The target is translation machinery-associated protein 22 from the yeast Scheffersomyces stipitis.

Target sequence: MTEVVAREVYYCGVCSFPPEYCEFGVSLKRCKDWLQDNNQELFDKIYSDDALATQTSTLSIERQEKISQELAKKQLKEEAKQERELQKKLASKVLIKRIERNRRKHIISISGLEVFNIDMKKLAKTFASKFATGASVTKTADKKEEILVQGDVSDEAKEYIEKLLEEQGLNGVEVEQVDEKKKKKATAPGATPAA

Starting binder, a helical miniprotein of 94 residues: SGEMRRIIELMEEILEEARRIDPRLYRRMRRLLRRFFREFMEIVRNGLDEEEVDRAMKRLMKEGFEVAFDYDADRVVYLLFDLDDAVDEFIDAN

Folding the sequences together gives this model.
Amino acid sequence: MTEVVAREVYYCGVCSFPPEYCEFGVSLKRCKDWLQDNNQELFDKIYSDDALATQTSTLSIERQEKISQELAKKQLKEEAKQERELQKKLASKVLIKRIERNRRKHIISISGLEVFNIDMKKLAKTFASKFATGASVTKTADKKEEILVQGDVSDEAKEYIEKLLEEQGLNGVEVEQVDEKKKKKATAPGATPAA
Amino acid sequence: SGEMRRIIELMEEILEEARRIDPRLYRRMRRLLRRFFREFMEIVRNGLDEEEVDRAMKRLMKEGFEVAFDYDADRVVYLLFDLDDAVDEFIDAN
Repeated sequence: MTEVVAREVYYCGVCSFPPEYCEFGVSLKRCKDWLQDNNQELFDKIYSDDALATQTSTLSIERQEKISQELAKKQLKEEAKQERELQKKLASKVLIKRIERNRRKHIISISGLEVFNIDMKKLAKTFASKFATGASVTKTADKKEEILVQGDVSDEAKEYIEKLLEEQGLNGVEVEQVDEKKKKKATAPGATPAA
Repeated sequence: SGEMRRIIELMEEILEEARRIDPRLYRRMRRLLRRFFREFMEIVRNGLDEEEVDRAMKRLMKEGFEVAFDYDADRVVYLLFDLDDAVDEFIDAN
């Protein structure tokens, strides 16, 4: 009866594939380091300069082209995403409303900042400190945020916001100021004047 | 007066909203509002000097926004603006 010797299959300790197949995994560098530390002879057989030269001359040109194509696709996709975001930012408008509450008091409402990734809470605290007044971030019903600032500081707030946008490279963004008069409640008809 | 009633109603709305959010916000806001109301009533009794009311209200707004901001209490911020408006309406009527 002929004895059958079981074939021993040597497996990489990192990816659990035979070492010749580590190149198809996601951790080739770790696999190579592990193989070099644990089986130098097999490492040399697979990764010697002669073995690499043979692979390069026969098969690795196609693999290199495929890898390059995938990297180029990822780069084009990322560049397209960044271009859309930049165009969205440049088409956006920041609106500063200067709201007259009465003849001596104003509120500033700042909206349209969400697209610029500006920390609204930090900006509101900066305005409160800079202008020595009340400032807060509030949310509208449509989940948009606005900064409310007590005081007649529309020009100063515009200058600061334009500086922030310039620091992002967004010099073309419109920061519009509008004046808005608070509607007074109508005096009730029949109010009795003091005689 | 109707204007004073509006002021009191707004102060109570602020406190109700503050209590709904956090008891600490409520206690801090109550302290600020009681201090303001004491100052305001003293000014009213002494002849309603607009500049003194404006100073008292500016202090309330600055400190109230800081407290509300610590708790993300958006409605409290809006109610503080409404209160400031109601105080202005009281001044205009008197």

The site on the target spans several strands, including Ala135 to Lys139, with adjoining loops and a helix bearing Lys121 and Lys125. All structures and binding effects described here are computed, not measured. Every mutation is in the binder, and each mutant is compared with the baseline, the best design so far.

Glu89 sits in helix 4 of the starting binder, which has no reliable placement on the target. Does Glu89Gln make it a better binder?

Prediction: No, it fares just as poorly. Removing this charge leaves the binding mode undefined, and the baseline stays.

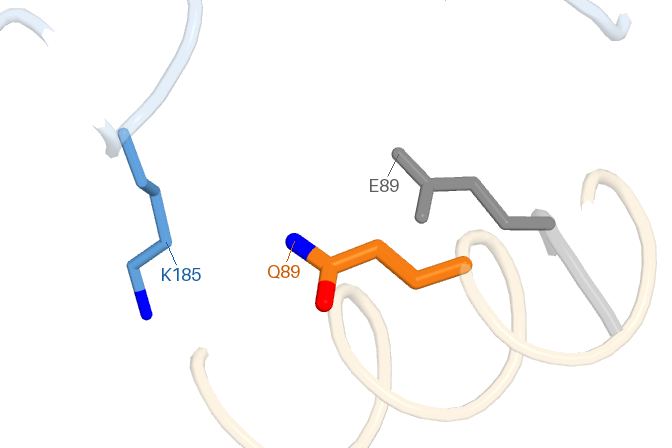
Glu89Gln is shown with target Lys185, with the old side chain in gray, the new one in orange and the target in blue. Each close-up shows one of several predicted models, with close polar atoms joined by dashes; the text follows the consensus of the predictions, so the two can differ.

Asp84, also in helix 4, likewise has no contacts that can be trusted. True or false: the Asp84Thr mutant would outperform the baseline?

Prediction: False, the two would tie. Neither settles on the target, so Asp84 remains.

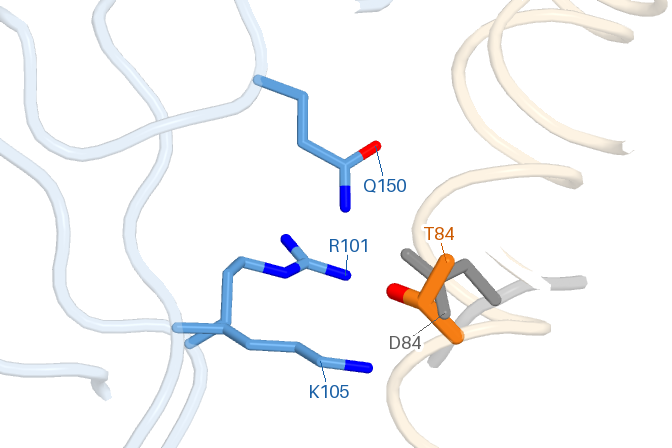
Asp84Thr is shown with target Arg101, Lys105 and Gln150.

Asp74 lies near the start of helix 4, again without defined partners. Does Asp74Gln reduce the binder's hold on the target?

Prediction: No, the hold becomes firmer, and this mutant is the new baseline. The binder now takes up a defined position, with Gln74 resting against target Thr138 and Lys139 and hydrogen bonding to the Lys139 backbone. A neutral side chain probably suits this strand because it can donate a hydrogen bond and sheds water more easily than a carboxylate.

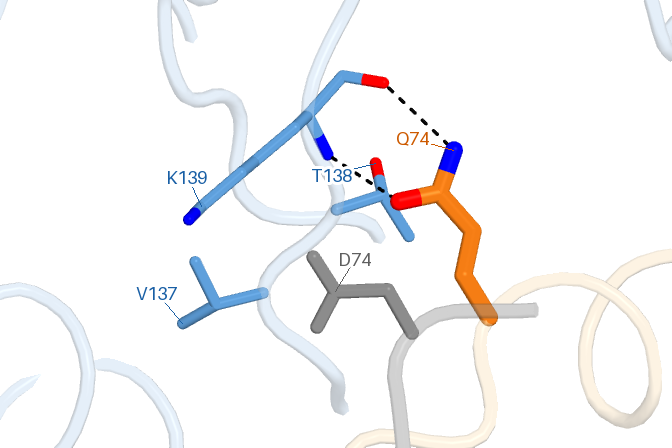
Asp74Gln is shown with target Val137, Thr138 and Lys139.

Lys62 in helix 3 lies against target Ala132 and Thr133. Asp88 in helix 4 touches target Asn102 and forms salt bridges with Arg103 and Lys105. Briefly: what do Lys62Trp and Asp88Tyr do to binding?

Prediction: They impair it slightly, and the baseline stands. Trp62 touches the same loop residues, while Tyr88 touches only target Arg103 and forms neither salt bridge. Binder Asp54 also loses its bridge to target Lys105. Lost charge pairing is a plausible cause, though the two mutations cannot be separated.

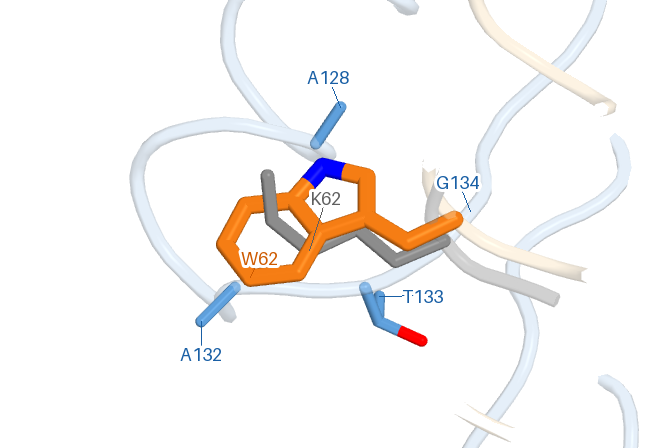
Lys62Trp is shown with target Ala128, Ala132, Thr133 and Gly134.

In helix 3, Lys62 meets target Ala132 and Thr133, and Phe69 nestles against target Lys121, Ala124, Lys125 and Val137. Would a mutant with Lys62Arg and Phe69Asn bind more weakly than the baseline, or more strongly?

Prediction: More strongly, most likely, and both mutations carry forward. Arg62 keeps the loop contacts. Asn69 hydrogen bonds to target Ser136 and the Ala135 backbone, and binder Phe81 gains contact with target Leu148. An amide pairing with the strand may explain the gain, but the arginine could contribute too.

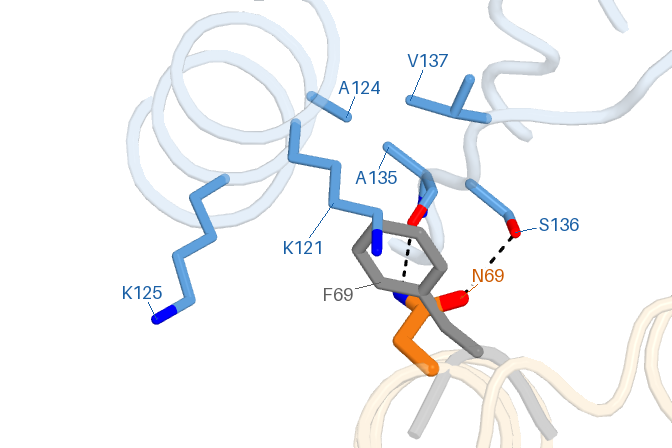
Phe69Asn is shown with target Lys121, Ala124, Lys125 and Ala135 to Val137.

Val77 in helix 4 rests on target Ser136. Should I worry that Val77Gln might wreck binding?

Prediction: Yes, binding is expected to be far worse, so Val77 stays. The mutant has no dependable position on the target. Valine may fill a tight space over the strand where a longer, polar side chain cannot fit.

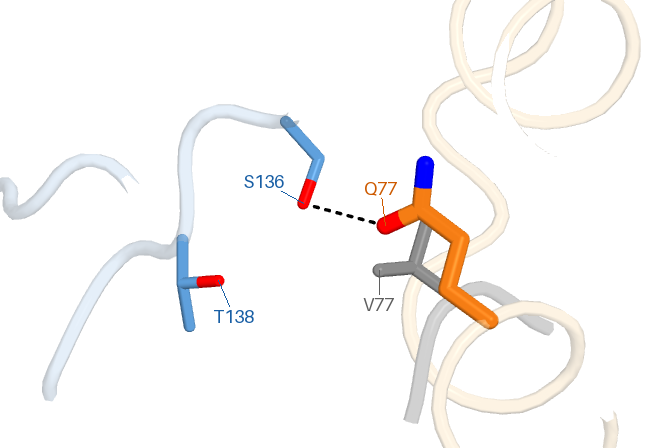
Val77Gln is shown with target Ser136 and Thr138.

Phe81 in helix 4 touches target Arg101, Ile107 and Leu148, and its backbone hydrogen bonds to that arginine. Does Phe81Leu make this a better binder?

Prediction: Yes, it does, and it joins the baseline. Leu81 keeps the backbone bond and the contact with target Ile107. Binder Phe65 gains contacts with target Ser136 and Gln150, while binder Asn69 trades its earlier strand hydrogen bonds for one to the target Val137 backbone. The smaller hydrophobic side chain may let the helices seat better, even though it touches less itself.

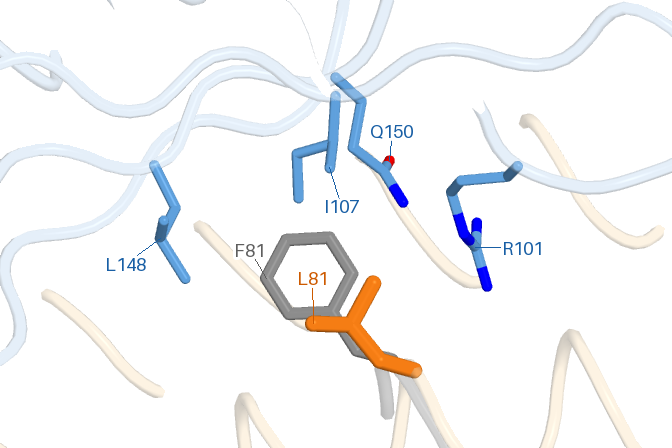
Phe81Leu is shown with target Arg101, Ile107, Leu148 and Gln150.

Asn69 now touches target Ser136 and hydrogen bonds with Lys121 and Val137, while binder Glu89 has no steady partner. True or false: a mutant with Asn69Glu and Glu89Asp would outperform the baseline?

Prediction: False, it would underperform, and neither mutation is kept. Glu69 hydrogen bonds to target Ser136 and the Val137 backbone but loses the Lys121 bond, and Asp89 remains unengaged. Holding a charge against the strand may be costly, although this pair does not isolate that effect.

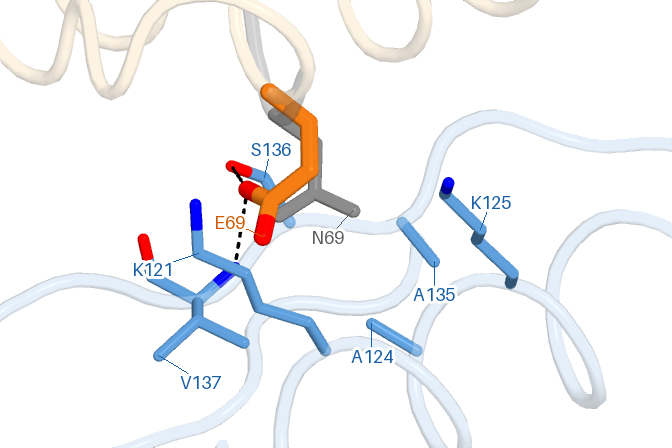
Asn69Glu is shown with target Lys121, Ala124, Lys125 and Ala135 to Val137.

Met61 in helix 3 leans on target Gln150, and Asp88 touches target Asn102 while pairing with Arg103 and Lys105. May I ask whether Met61Asn with Asp88Gln loosens the binder's hold?

Prediction: No, the hold is about the same, and the baseline stays. Asn61 adds a hydrogen bond to target Gln150. Gln88 replaces its salt bridges with a hydrogen bond to target Lys105, and binder Asp82 takes over from Asp84 in pairing with target Arg101. Gains and losses may cancel.

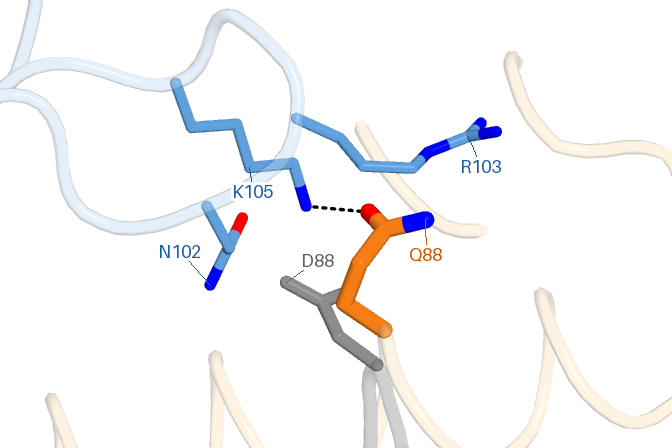
Asp88Gln is shown with target Asn102, Arg103 and Lys105.

Arg62 lies on target Ala132 and Thr133, and Ile91 in helix 4 only grazes target Arg103. In short: how do Arg62Phe and Ile91Val affect binding?

Prediction: They impair it, and both are dropped. Phe62 adds contact with target Ala128, Val91 has no lasting contact, and binder Asp84 no longer packs against target Arg101. These contacts do not clearly explain the decline. Position 62 may prefer a flexible, charged side chain, but neither aromatic replacement is tested alone.

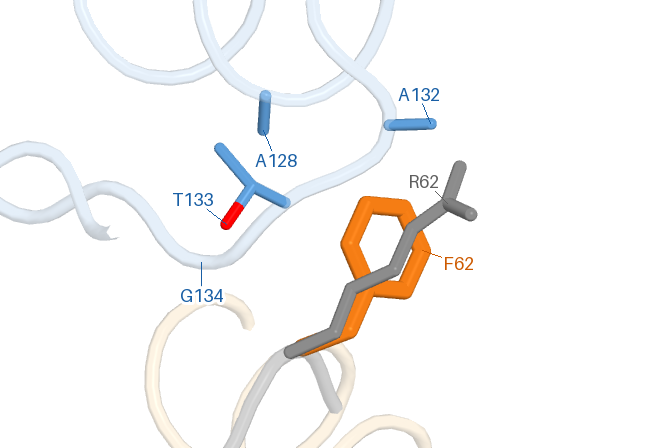
Arg62Phe is shown with target Ala128, Ala132, Thr133 and Gly134.

Met61 touches target Gln150, and Gln74 lies against target Thr138 and Lys139, bonding to the latter's backbone. Would Met61Gln with Gln74Ser make binding weaker or stronger?

Prediction: Stronger, most likely, and this mutant becomes the baseline. Gln61 keeps its contact with target Gln150 and adds a hydrogen bond. Ser74 still touches target Thr138 and bonds to the Lys139 backbone. The amide pairing may help, as may making the same backbone bond with a shorter, less mobile side chain.

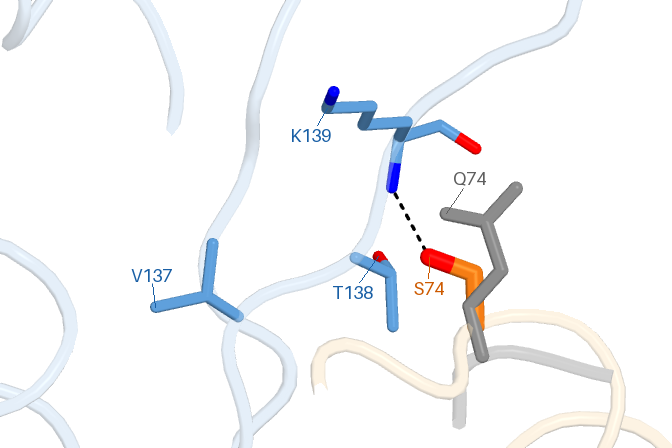
Gln74Ser is shown with target Val137, Thr138 and Lys139.

Asp54 in helix 3 forms a salt bridge with target Arg103. Asn69 touches target Ser136 and bonds to the backbones of Lys121 and Val137. I'm worried that Asp54Lys with Asn69Ser might spoil binding. Should I be?

Prediction: Yes, binding is expected to worsen, so the baseline holds. Ser69 keeps similar partners, but Lys54 finds no steady one. The salt bridges from binder Glu50 to target Arg103 and from binder Asp70 to target Lys125 also disappear. This basic patch may repel the lysine, though the serine could share the blame.

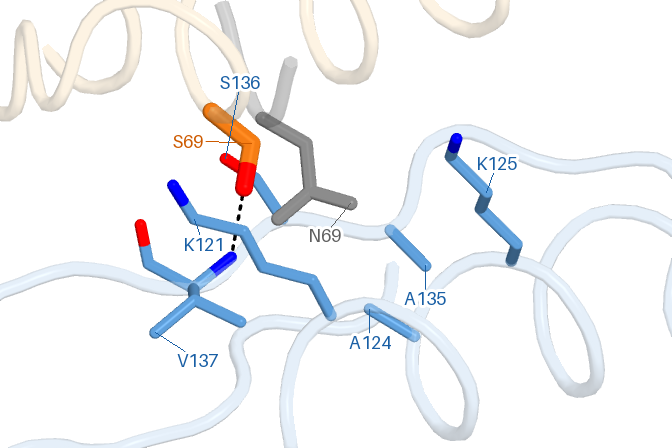
Asn69Ser is shown with target Lys121, Ala124, Lys125 and Ala135 to Val137.

Asp54 pairs with target Arg103, while Ser74 engages target Thr138 and the Lys139 backbone. Do Asp54Gln and Ser74Leu make a better binder?

Prediction: No, a worse one, and neither is retained. Gln54 hydrogen bonds to target Lys105 instead. Leu74 still touches target Thr138, but its side chain cannot make the backbone bond that both glutamine and serine supply. That loss may matter, along with the lost salt bridges of binder residues 54 and 70.

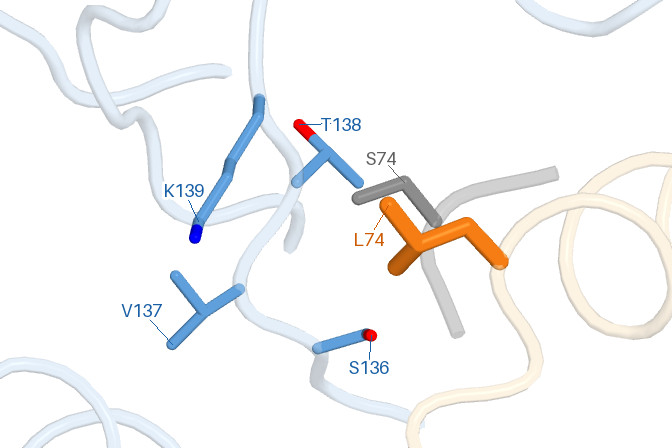
Ser74Leu is shown with target Ser136, Val137, Thr138 and Lys139.

Phe65 in helix 3 covers target Gly134, Ala135, Ser136 and Gln150, and binder Asp54 bridges to target Arg103. True or false: a mutant with Asp54Trp and Phe65Leu would outperform the baseline?

Prediction: False, the two would roughly tie, leaving the baseline in place. Leu65 covers the same residues, and Trp54 lies against target Lys105. The new packing may offset lost salt bridges, and neither an acid at 54 nor a ring at 65 appears essential.

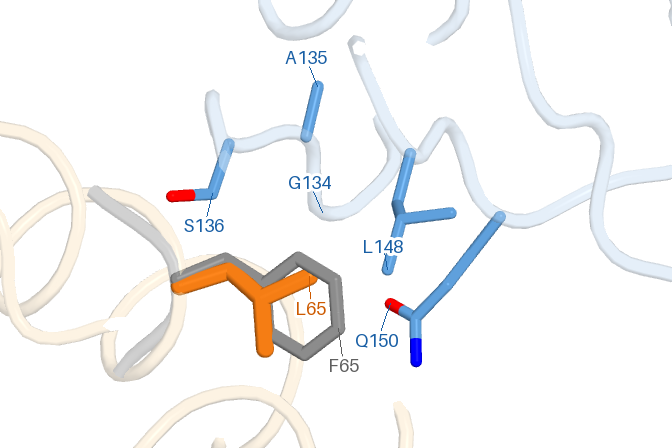
Phe65Leu is shown with target Gly134, Ala135, Ser136, Leu148 and Gln150.

Phe65 sits over target Gly134 to Ser136 and Gln150, while binder Asn69 engages target Lys121, Ser136 and Val137. Does Phe65Trp with Asn69Met reduce the binder's hold?

Prediction: No, the hold is essentially unaffected, and the baseline stays. Trp65 extends to target Ile107 and Leu148. Met69 lies against target Lys121, Ala124, Lys125, Ser136 and Val137 but lacks the Val137 hydrogen bond. Binder Glu50 and Asp54 lose their bridges to target Arg103, so broader packing may only compensate for lost polar contacts.

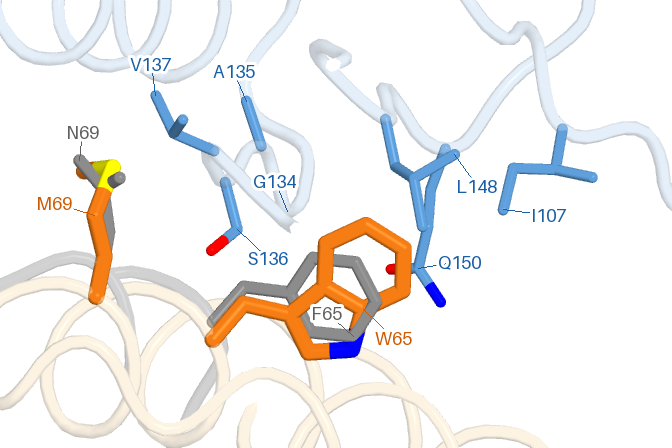
Phe65Trp and Asn69Met are shown with target Ile107, Gly134 to Val137, Leu148 and Gln150.

The best design overall carries Met61Gln, Lys62Arg, Phe69Asn, Asp74Ser and Phe81Leu. It is predicted to bind far better than the start, with a confidently modelled interface.

Its sequence: SGEMRRIIELMEEILEEARRIDPRLYRRMRRLLRRFFREFMEIVRNGLDEEEVDRAMKRLQREGFEVANDYDASRVVYLLLDLDDAVDEFIDAN

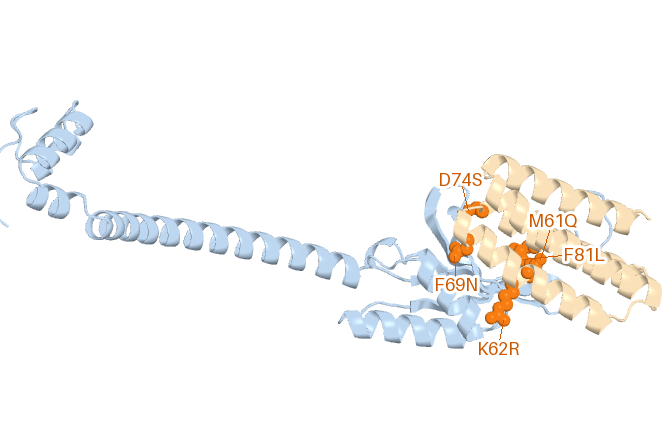
The final complex is shown with the target in pale blue, the binder in pale orange and side chains that differ from the start as orange spheres.

What does this target want from a binder? The predictions favor helices 3 and 4 lying across its strands around a hydrophobic center. Binder position 77 suits a compact valine, 81 does better with leucine than phenylalanine, and 65 accepts hydrophobic side chains of several sizes in the pairs tested. Beside them, binder Tyr78 hydrogen bonds to target Thr138 and Glu146.

Around that center, the predictions favor neutral hydrogen bonders: serine or glutamine at 74 for the target Lys139 backbone, asparagine at 69 for the target Val137 backbone, and glutamine at 61 for target Gln150. Arginine at 62 lies along the target loop. The preferences at 61, 62 and 69 rest on paired mutations and are less certain.

At the rim, binder acids at 50, 54, 84, 85 and 88 meet target Arg101, Arg103 and Lys105, while those at 70 and 72 meet target Lys125 and Lys121. Some of these salt bridges can be traded for other contacts. The predictions argue most clearly against glutamine at 77 and aspartate at 74, and more tentatively against leucine at 74, glutamate at 69, lysine at 54 and aromatic rings at 62.